Replacements in a nanobody designed against NrdH-redoxin

The target is NrdH-redoxin, a small redox protein from Actinomycetes. The site is a largely hydrophobic helix face, bordered by strand and loop residues that include several positive charges.

Target sequence: MSEEHEGVVMYWRPGCVFCMNLRLSLLFTRLRYTKRNIWRDKDAAAFVRSVADGNETVPTVTVAGHAMVNPSKRQLLDAVREYAPHLL

Starting nanobody: QVQLQESGGGLVQPGGSLRLSCAASGFTLSDSYLSWVRQAPGEGREWVSSIDRYGSYIYYADSVKGRFTIARDNVKNTLYLLMDSLKSDDTAVYYCARIEFEEDDIHDAYWGQGTQVTVSS

Computed backbone of the complex, before any changes:
């Protein structure tokens, strides 16, 4: 059962500065999310390509199945409030 | 024993500048991810900026990017936050923190006592 339809999933890779910025920005929000490393997980990389115009652009975040490419903290939390408010 | 002590806070007008310092003892800064975290009155903690253990990667929250600069001096074992173009929304207690990361999550954190920054007209 994939968490893409029930919660928050962050797709990331090592060395991604924007990924680390987002992870740090979420540190004290109490938001729970899982992380998928697209360099280790070819299905995750393929998913990112399917929502990012064929590119492996990270961070990419899904909230209850709704994908956002390179979202801000505000955009992510707004999506959580709308689609998965129980996670806050 | 690991200790972090912040200083340099104060009262400034909007548009003003401050430099915060964080003196570390009981460990070597060059071995750690170092962060500034702030807490505004009546609010939760907000991450502000981090610098990795090698100084190669520097991270800023969107709310402070372009206005704040994090730096470290490994010889003095001191972390700095240079704050420019201060706004009232920057009013908070600022904490220096040592945050350790594992690949999957944050492993541990050590905190200072904080220094008050007040931006008021």

Residues are numbered sequentially along each chain, without an antibody numbering scheme. All structures and outcomes are computed predictions, and no binding has been measured.

At the start, the nanobody's framework residues Val37, Arg45, Trp47 and Trp111 surround target Phe28. CDR2 lies against the helix, while CDR3 reaches target Lys35 and Arg40. Each trial modifies the best nanobody so far, called the working design, and is compared with it.

Trial 1 makes Tyr33Phe in CDR1, where the tyrosine has no steady target contact. The replacement makes predicted binding much stronger and is kept. Phe33 packs against target Leu24, although binder Asp104 loses a backbone hydrogen bond to target Lys35. Removing the hydroxyl probably lets the ring settle onto a nonpolar surface.

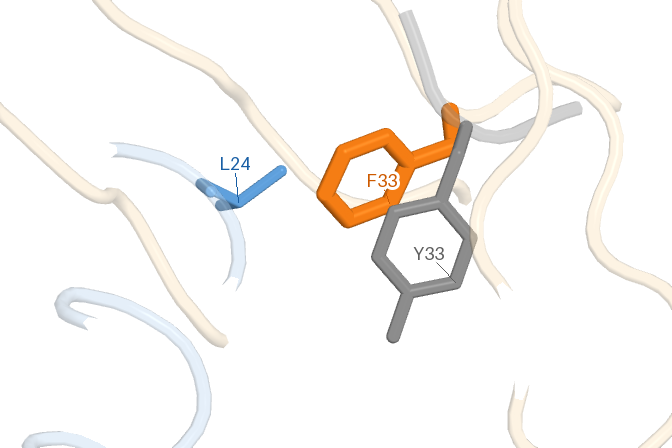
Tyr33Phe beside target Leu24, with the old side chain gray, the new one orange and the target blue. These views use one predicted model apiece and draw its polar contacts as dashes; the text counts only contacts that most of the models share.

Trial 2 combines Ser50Arg + Tyr57Arg + Ile99Asp. Tyr57 rests on target Val17, while Ser50 and Ile99 graze target Leu24 and Leu27, respectively. In this variant, predicted recognition is far poorer. No reliable pose emerges, plausibly because the new charges face hydrophobic residues.

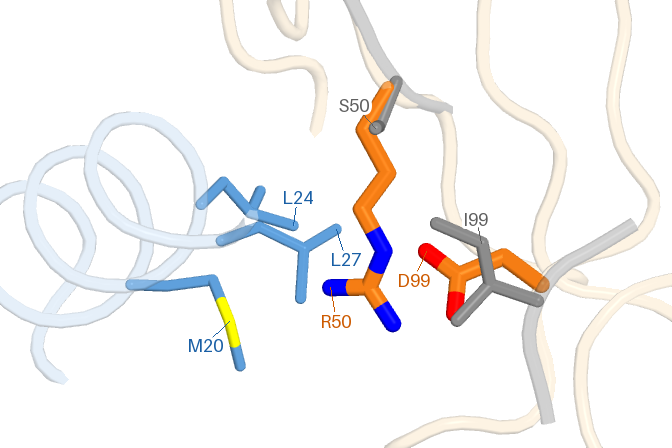
Ser50Arg and Ile99Asp, overlaid on the earlier pose, with target Met20, Leu24 and Leu27.

Trial 3 makes Tyr59Lys + Phe101Arg + Ile106Pro + Asp108Gln. Tyr59 covers target Val17, Met20, Asn21 and Leu24, Phe101 brushes Met20, Ile106 meets Leu27, and Asp108 has no steady partner. Relative to the working design, the set seems to strongly disfavor modelled complex formation. The nanobody cannot be placed with confidence. Lost hydrophobic packing or a proline-distorted CDR3 could be responsible.

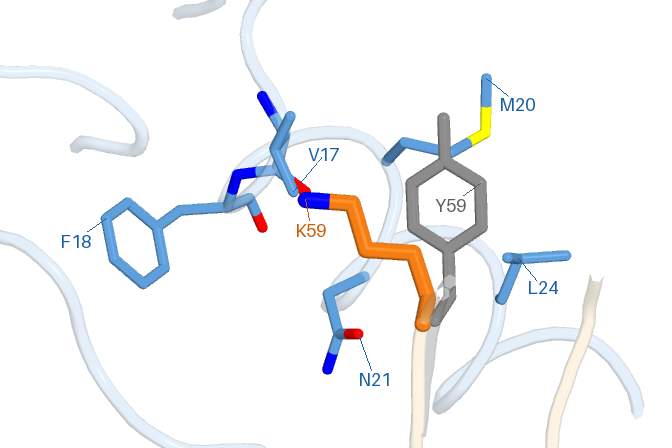
Tyr59Lys, overlaid on the earlier pose, with target Val17, Met20, Asn21 and Leu24.

Trial 4 applies Phe33Leu + Tyr59His + Phe101Tyr to the aromatic residues along the target helix from Val17 to Leu24. The combination makes predicted binding much weaker. Leu33 and Tyr101 keep their predecessors' contacts, whereas His59 hydrogen-bonds to target Asn21 but gives up Met20 and Leu24. Binder Trp47 also loses target Phe28, and binder Tyr60 its backbone bond to Asn21. The smaller, more polar ring at 59 is a plausible cause.

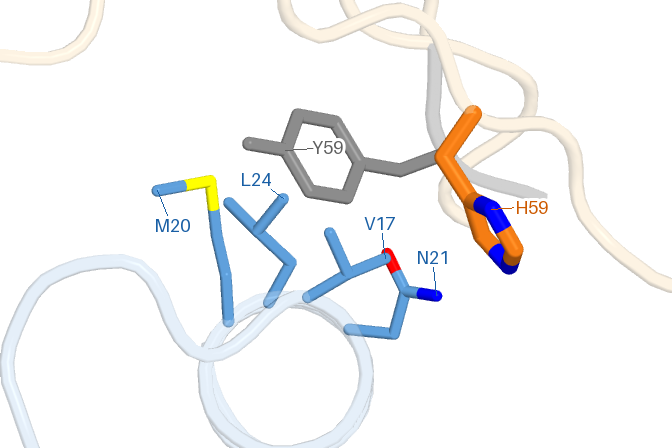
Tyr59His with target Val17, Met20, Asn21 and Leu24.

Trial 5 makes Ile58Thr + Ile99Leu + Phe101Val + Asp105Thr. Ile99 and Phe101 only graze target Leu27 and Met20, and the others lack steady contacts. In this variant, predicted recognition is better, and all four replacements are kept. Leu99 now packs against Leu27 and Val101 against Met20, while Thr105 brushes target Arg23. Binder Glu102 and Glu103 gain backbone hydrogen bonds to Arg23, and Glu103 also meets target Trp12. CDR3 appears better seated, though no single replacement can be credited.

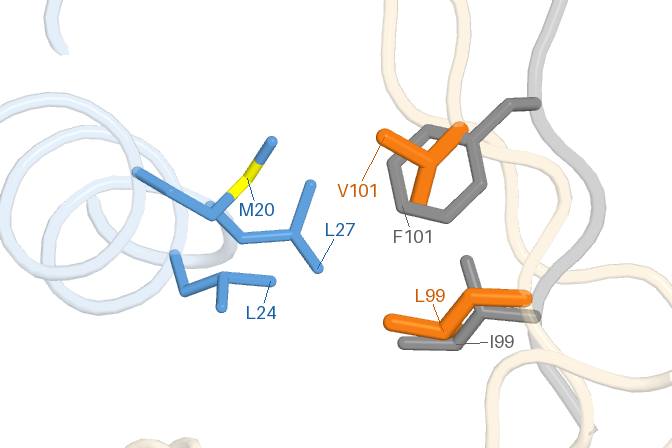
Phe101Val and Ile99Leu with target Met20, Leu24 and Leu27.

Trial 6 makes Phe33Trp + Glu102Thr + Asp104Glu + Ile106Val. Phe33 contacts target Leu24, Glu102 and Asp104 have backbone bonds to target Arg23 and Lys35, and Ile106 spans Arg23, Leu24 and Leu27. Compared with the working design, the set is predicted to disfavor complex formation. Trp33 shifts to target Met20, Thr102 loses the bond, and Val106 retains only Leu27. Reduced packing around Leu24 may outweigh the new contacts of Glu104 with target Trp12 and Arg23.

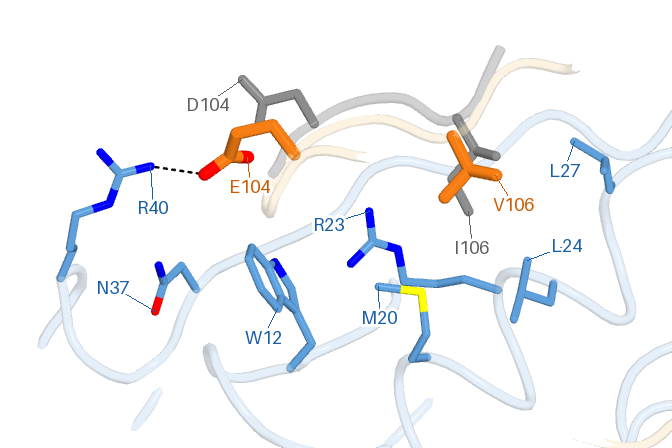
Ile106Val and Asp104Glu with target residues including Trp12, Arg23, Leu24 and Leu27.

Trial 7 combines Tyr57Ile + Asp104Glu + Ala109Asp. Tyr57 touches target Val17, Asp104 bonds to target Lys35, and Ala109 has no steady contact. These replacements make predicted binding weaker. Ile57 keeps its contact, Asp109 gains none, and Glu104 forms salt bridges with target Arg23 and Lys35. However, binder residues 102 and 103 lose their backbone bonds to Arg23, and 103 leaves target Trp12, suggesting that the ion pairs do not repay a disturbed loop.

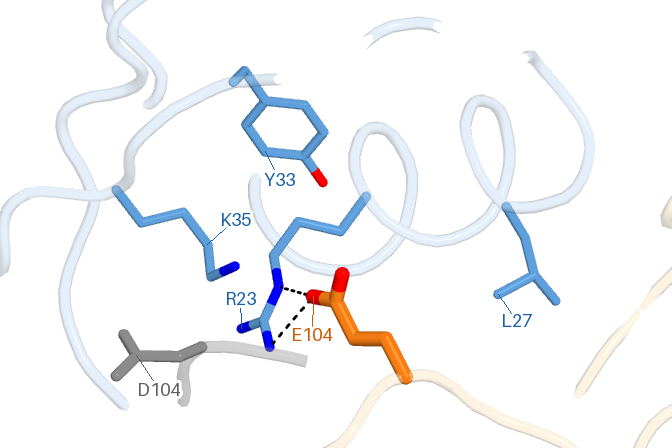
Asp104Glu, with the old binder overlaid on the new pose, near target Arg23, Leu27 and Lys35.

Trial 8 makes Glu102Ser at a residue with a backbone bond to target Arg23. In this variant, predicted recognition is essentially intact. Serine keeps the bond, which apparently needs no glutamate side chain. The working design stays as it is, as it does whenever a trial ties.

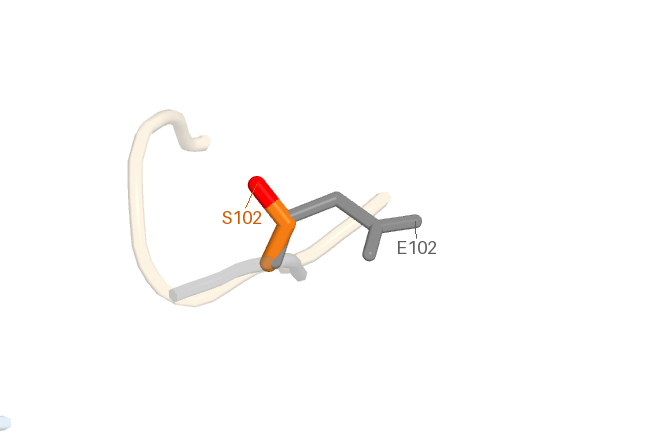
Glu102Ser, with no target residue close enough to draw.

Trial 9 makes Thr105Glu, where threonine lightly touches target Arg23. Relative to the working design, it seems to leave modelled complex formation unaffected. Glu105 only skims target Arg23 and Lys35, probably too loosely for the opposite charges to help.

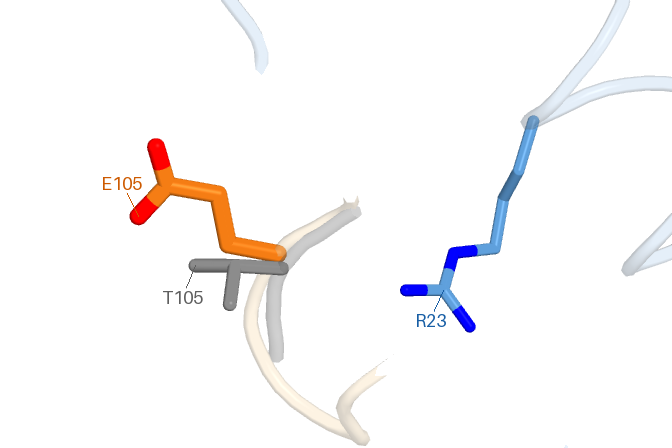
Thr105Glu beside target Arg23.

Trial 10 makes Val101Ser, where valine packs against target Met20. The replacement makes predicted binding weaker. Serine scarcely reaches Met20, and binder Glu102 loses its backbone bond to target Arg23. A well-fitting nonpolar side chain here likely steadies the neighboring loop.

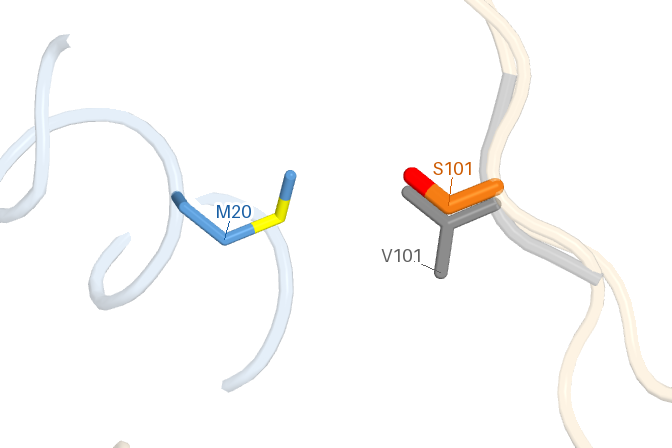
Val101Ser beside target Met20.

Trial 11 makes Ser50Trp + Tyr57Ile + Glu103Met. Ser50 grazes target Leu24 and Tyr57 contacts Val17, while Glu103 engages target Trp12 and Arg23 and forms a salt bridge with Arg40. In this variant, predicted recognition is far poorer, and no dependable pose is found. Crowding at position 50 and loss of the salt bridge are both possible causes.

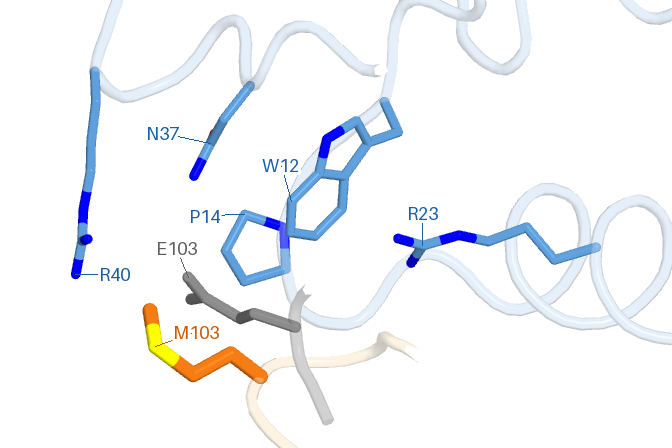
Glu103Met with target Trp12, Pro14, Arg23, Asn37 and Arg40.

Trial 12 makes Glu103Asp, shortening the same partner of target Trp12, Arg23 and Arg40. Against the working design, computed complex formation seems about unchanged. Asp103 pairs with target Lys35 instead, binder Asp104 trades its Lys35 bond for a salt bridge with Arg23, and binder Val101 moves from target Met20 to Leu27. Binder Glu102 loses its backbone bond. The loop appears to find a comparable alternative arrangement.

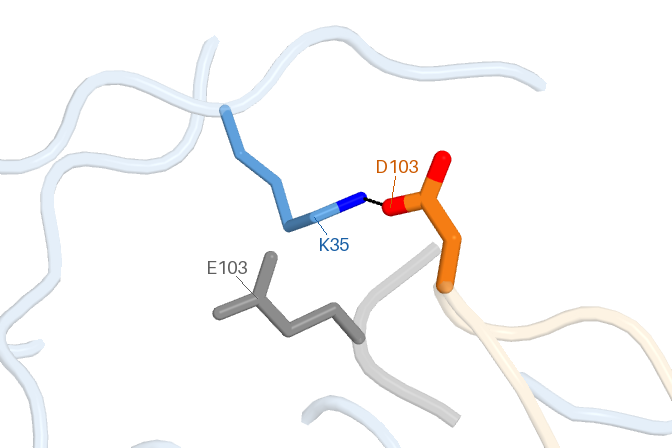
Glu103Asp beside target Lys35, with the old binder overlaid on the new pose.

Trial 13 makes Phe33Leu alone, at the contact with target Leu24. It makes predicted binding no different to speak of. Leucine keeps the packing, so aromaticity seems unnecessary. This points to the replacements at 59 or 101 as the likelier problem in trial 4.

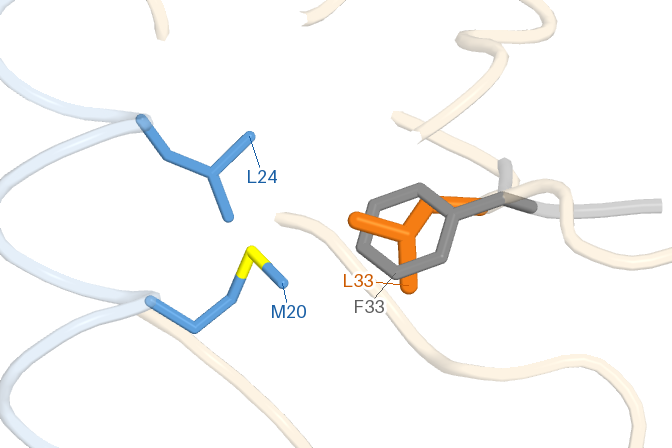
Phe33Leu with target Met20 and Leu24.

Trial 14 combines Leu29Val + Arg53Pro + Glu102Thr + His107Arg. Only Glu102 has a steady contact, its backbone bond to target Arg23. In this variant, predicted recognition is about the same. Thr102 preserves the bond and binder Phe33 adds contact with target Met20. The other new residues find no partner, which probably explains their lack of effect.

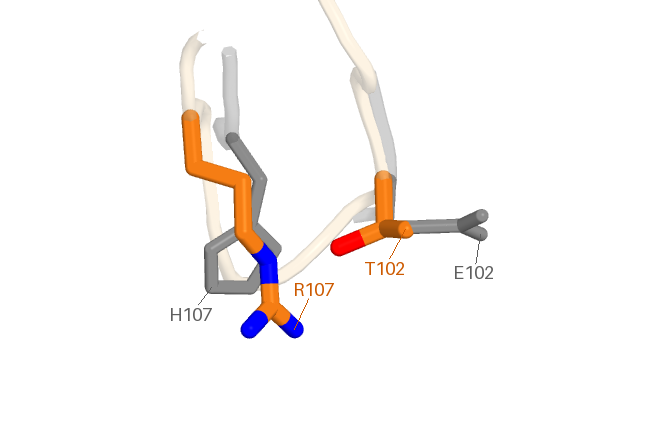
Glu102Thr and His107Arg, with no target residue near enough to show.

Trial 15 makes Ser50Phe + Leu99Val + Glu103Asp. Ser50 brushes target Leu24, Leu99 packs against Leu27, and Glu103 engages Trp12, Arg23 and Arg40. Relative to the working design, the set is predicted to strongly disfavor complex formation, and its pose is uncertain. Glu103Asp is tolerated alone, so suspicion falls on the shorter residue at 99 or, given trials 2 and 11, bulk at 50.

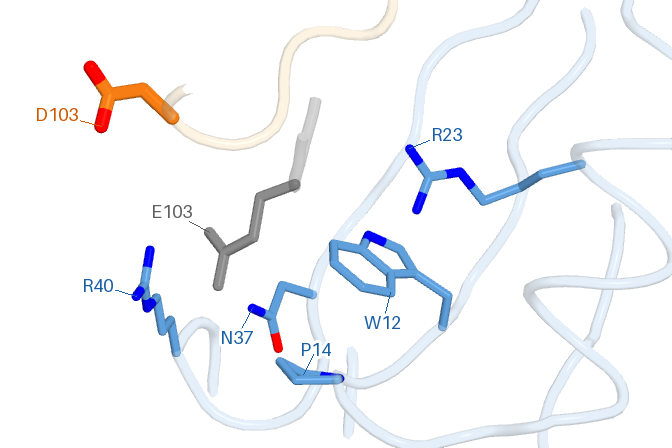
Glu103Asp, overlaid on the earlier pose, with target residues including Trp12, Arg23 and Arg40.

Trial 16 makes Tyr57Ile + Glu102Ser + Asp108Val. Tyr57 rests on target Val17, Glu102 bonds to target Arg23, and Asp108 has no steady contact. The combination makes predicted binding stronger and becomes the working design. Val108 packs against target Phe28, Ser102 keeps the bond, and Ile57 only grazes Val17. Added nonpolar cover for Phe28 is the likeliest explanation, although Asp108Val is not tested alone.

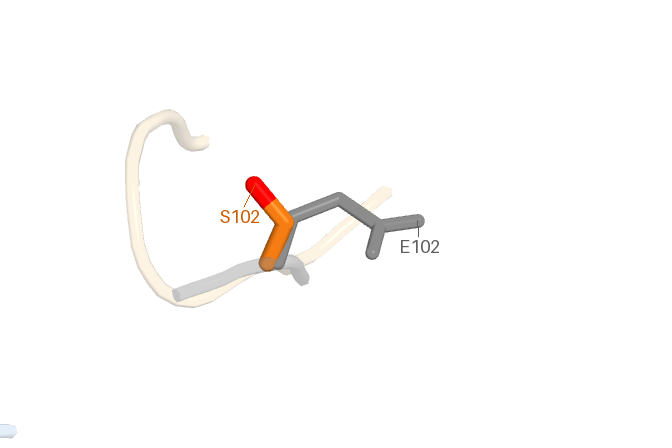
Glu102Ser, with no target residue within drawing range.

Trial 17 makes Ser30Arg + Ser102Thr + Asp104Glu + Thr105Glu. Ser30 has no steady partner, Ser102 and Asp104 have backbone bonds to target Arg23 and Lys35, and Thr105 brushes Arg23. In this variant, predicted recognition is essentially intact. Those contacts persist, although binder Trp47 loses its packing on target Asn21. The added charges form no salt bridges with the target, which may be why they bring no gain.

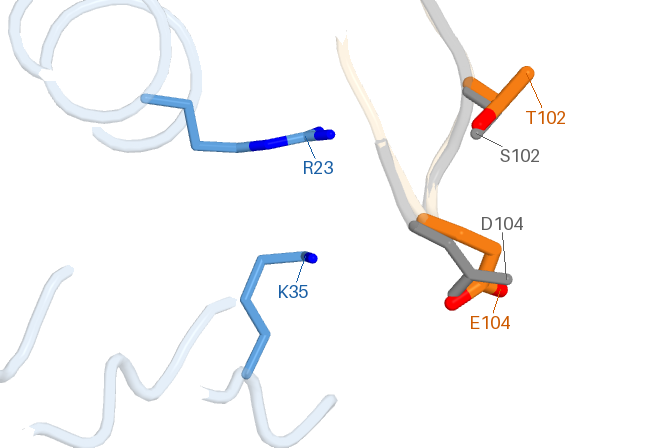
Asp104Glu and Ser102Thr with target Arg23 and Lys35.

Trial 18 makes Ser102Trp at the backbone bond to target Arg23. Relative to the working design, it seems to leave modelled complex formation unaffected. The bond survives even this large residue, suggesting that the side chain points away from the target.

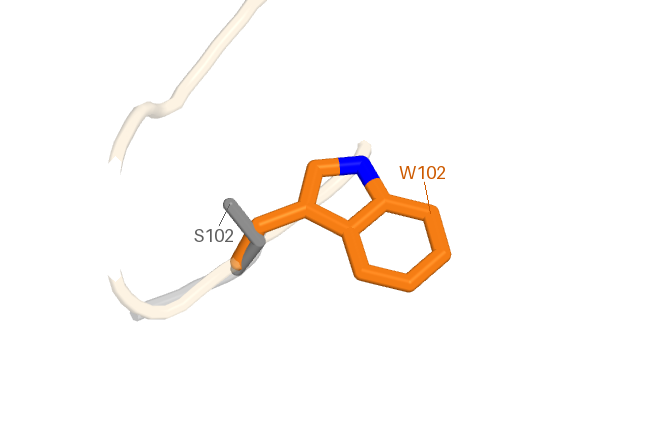
Ser102Trp, with no target residue close enough to appear.

The best design overall comes from trial 16 and is predicted to bind far better than the start, with a confidently modelled interface. It carries Tyr33Phe + Tyr57Ile + Ile58Thr + Ile99Leu + Phe101Val + Glu102Ser + Asp105Thr + Asp108Val.

Final nanobody: QVQLQESGGGLVQPGGSLRLSCAASGFTLSDSFLSWVRQAPGEGREWVSSIDRYGSITYYADSVKGRFTIARDNVKNTLYLLMDSLKSDDTAVYYCARLEVSEDTIHVAYWGQGTQVTVSS

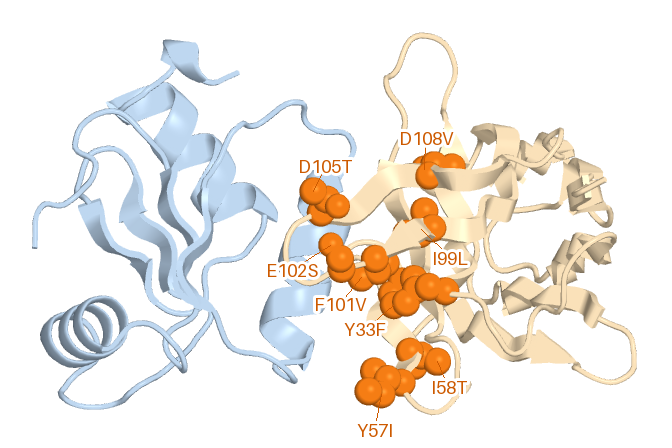
The final complex, with the target pale blue, the binder pale orange and side chains that differ from the start as orange spheres.

The predictions favor a binder that covers the target's Met20, Leu24, Leu27 and Phe28 with well-fitting nonpolar side chains. On the nanobody, this means Phe or Leu at 33, Val at 101, and the framework pocket of Val37, Arg45, Trp47 and Trp111. Combined replacements also support Tyr59, Ile106, Val108 and, more tentatively, Leu99. At the polar edge, the predictions favor backbone hydrogen bonds between binder residues 102 to 104 and target Arg23 and Lys35, with either Glu or Asp at 103 supplying a salt bridge. The side chain at 102 can vary widely.

The predictions disfavor Tyr at 33 and Ser at 101. They also argue against charges facing the hydrophobic helix surface and large residues in place of Ser50, though these appear only in combinations. Extra salt bridges bring no expected gain when they displace the loop's existing contacts.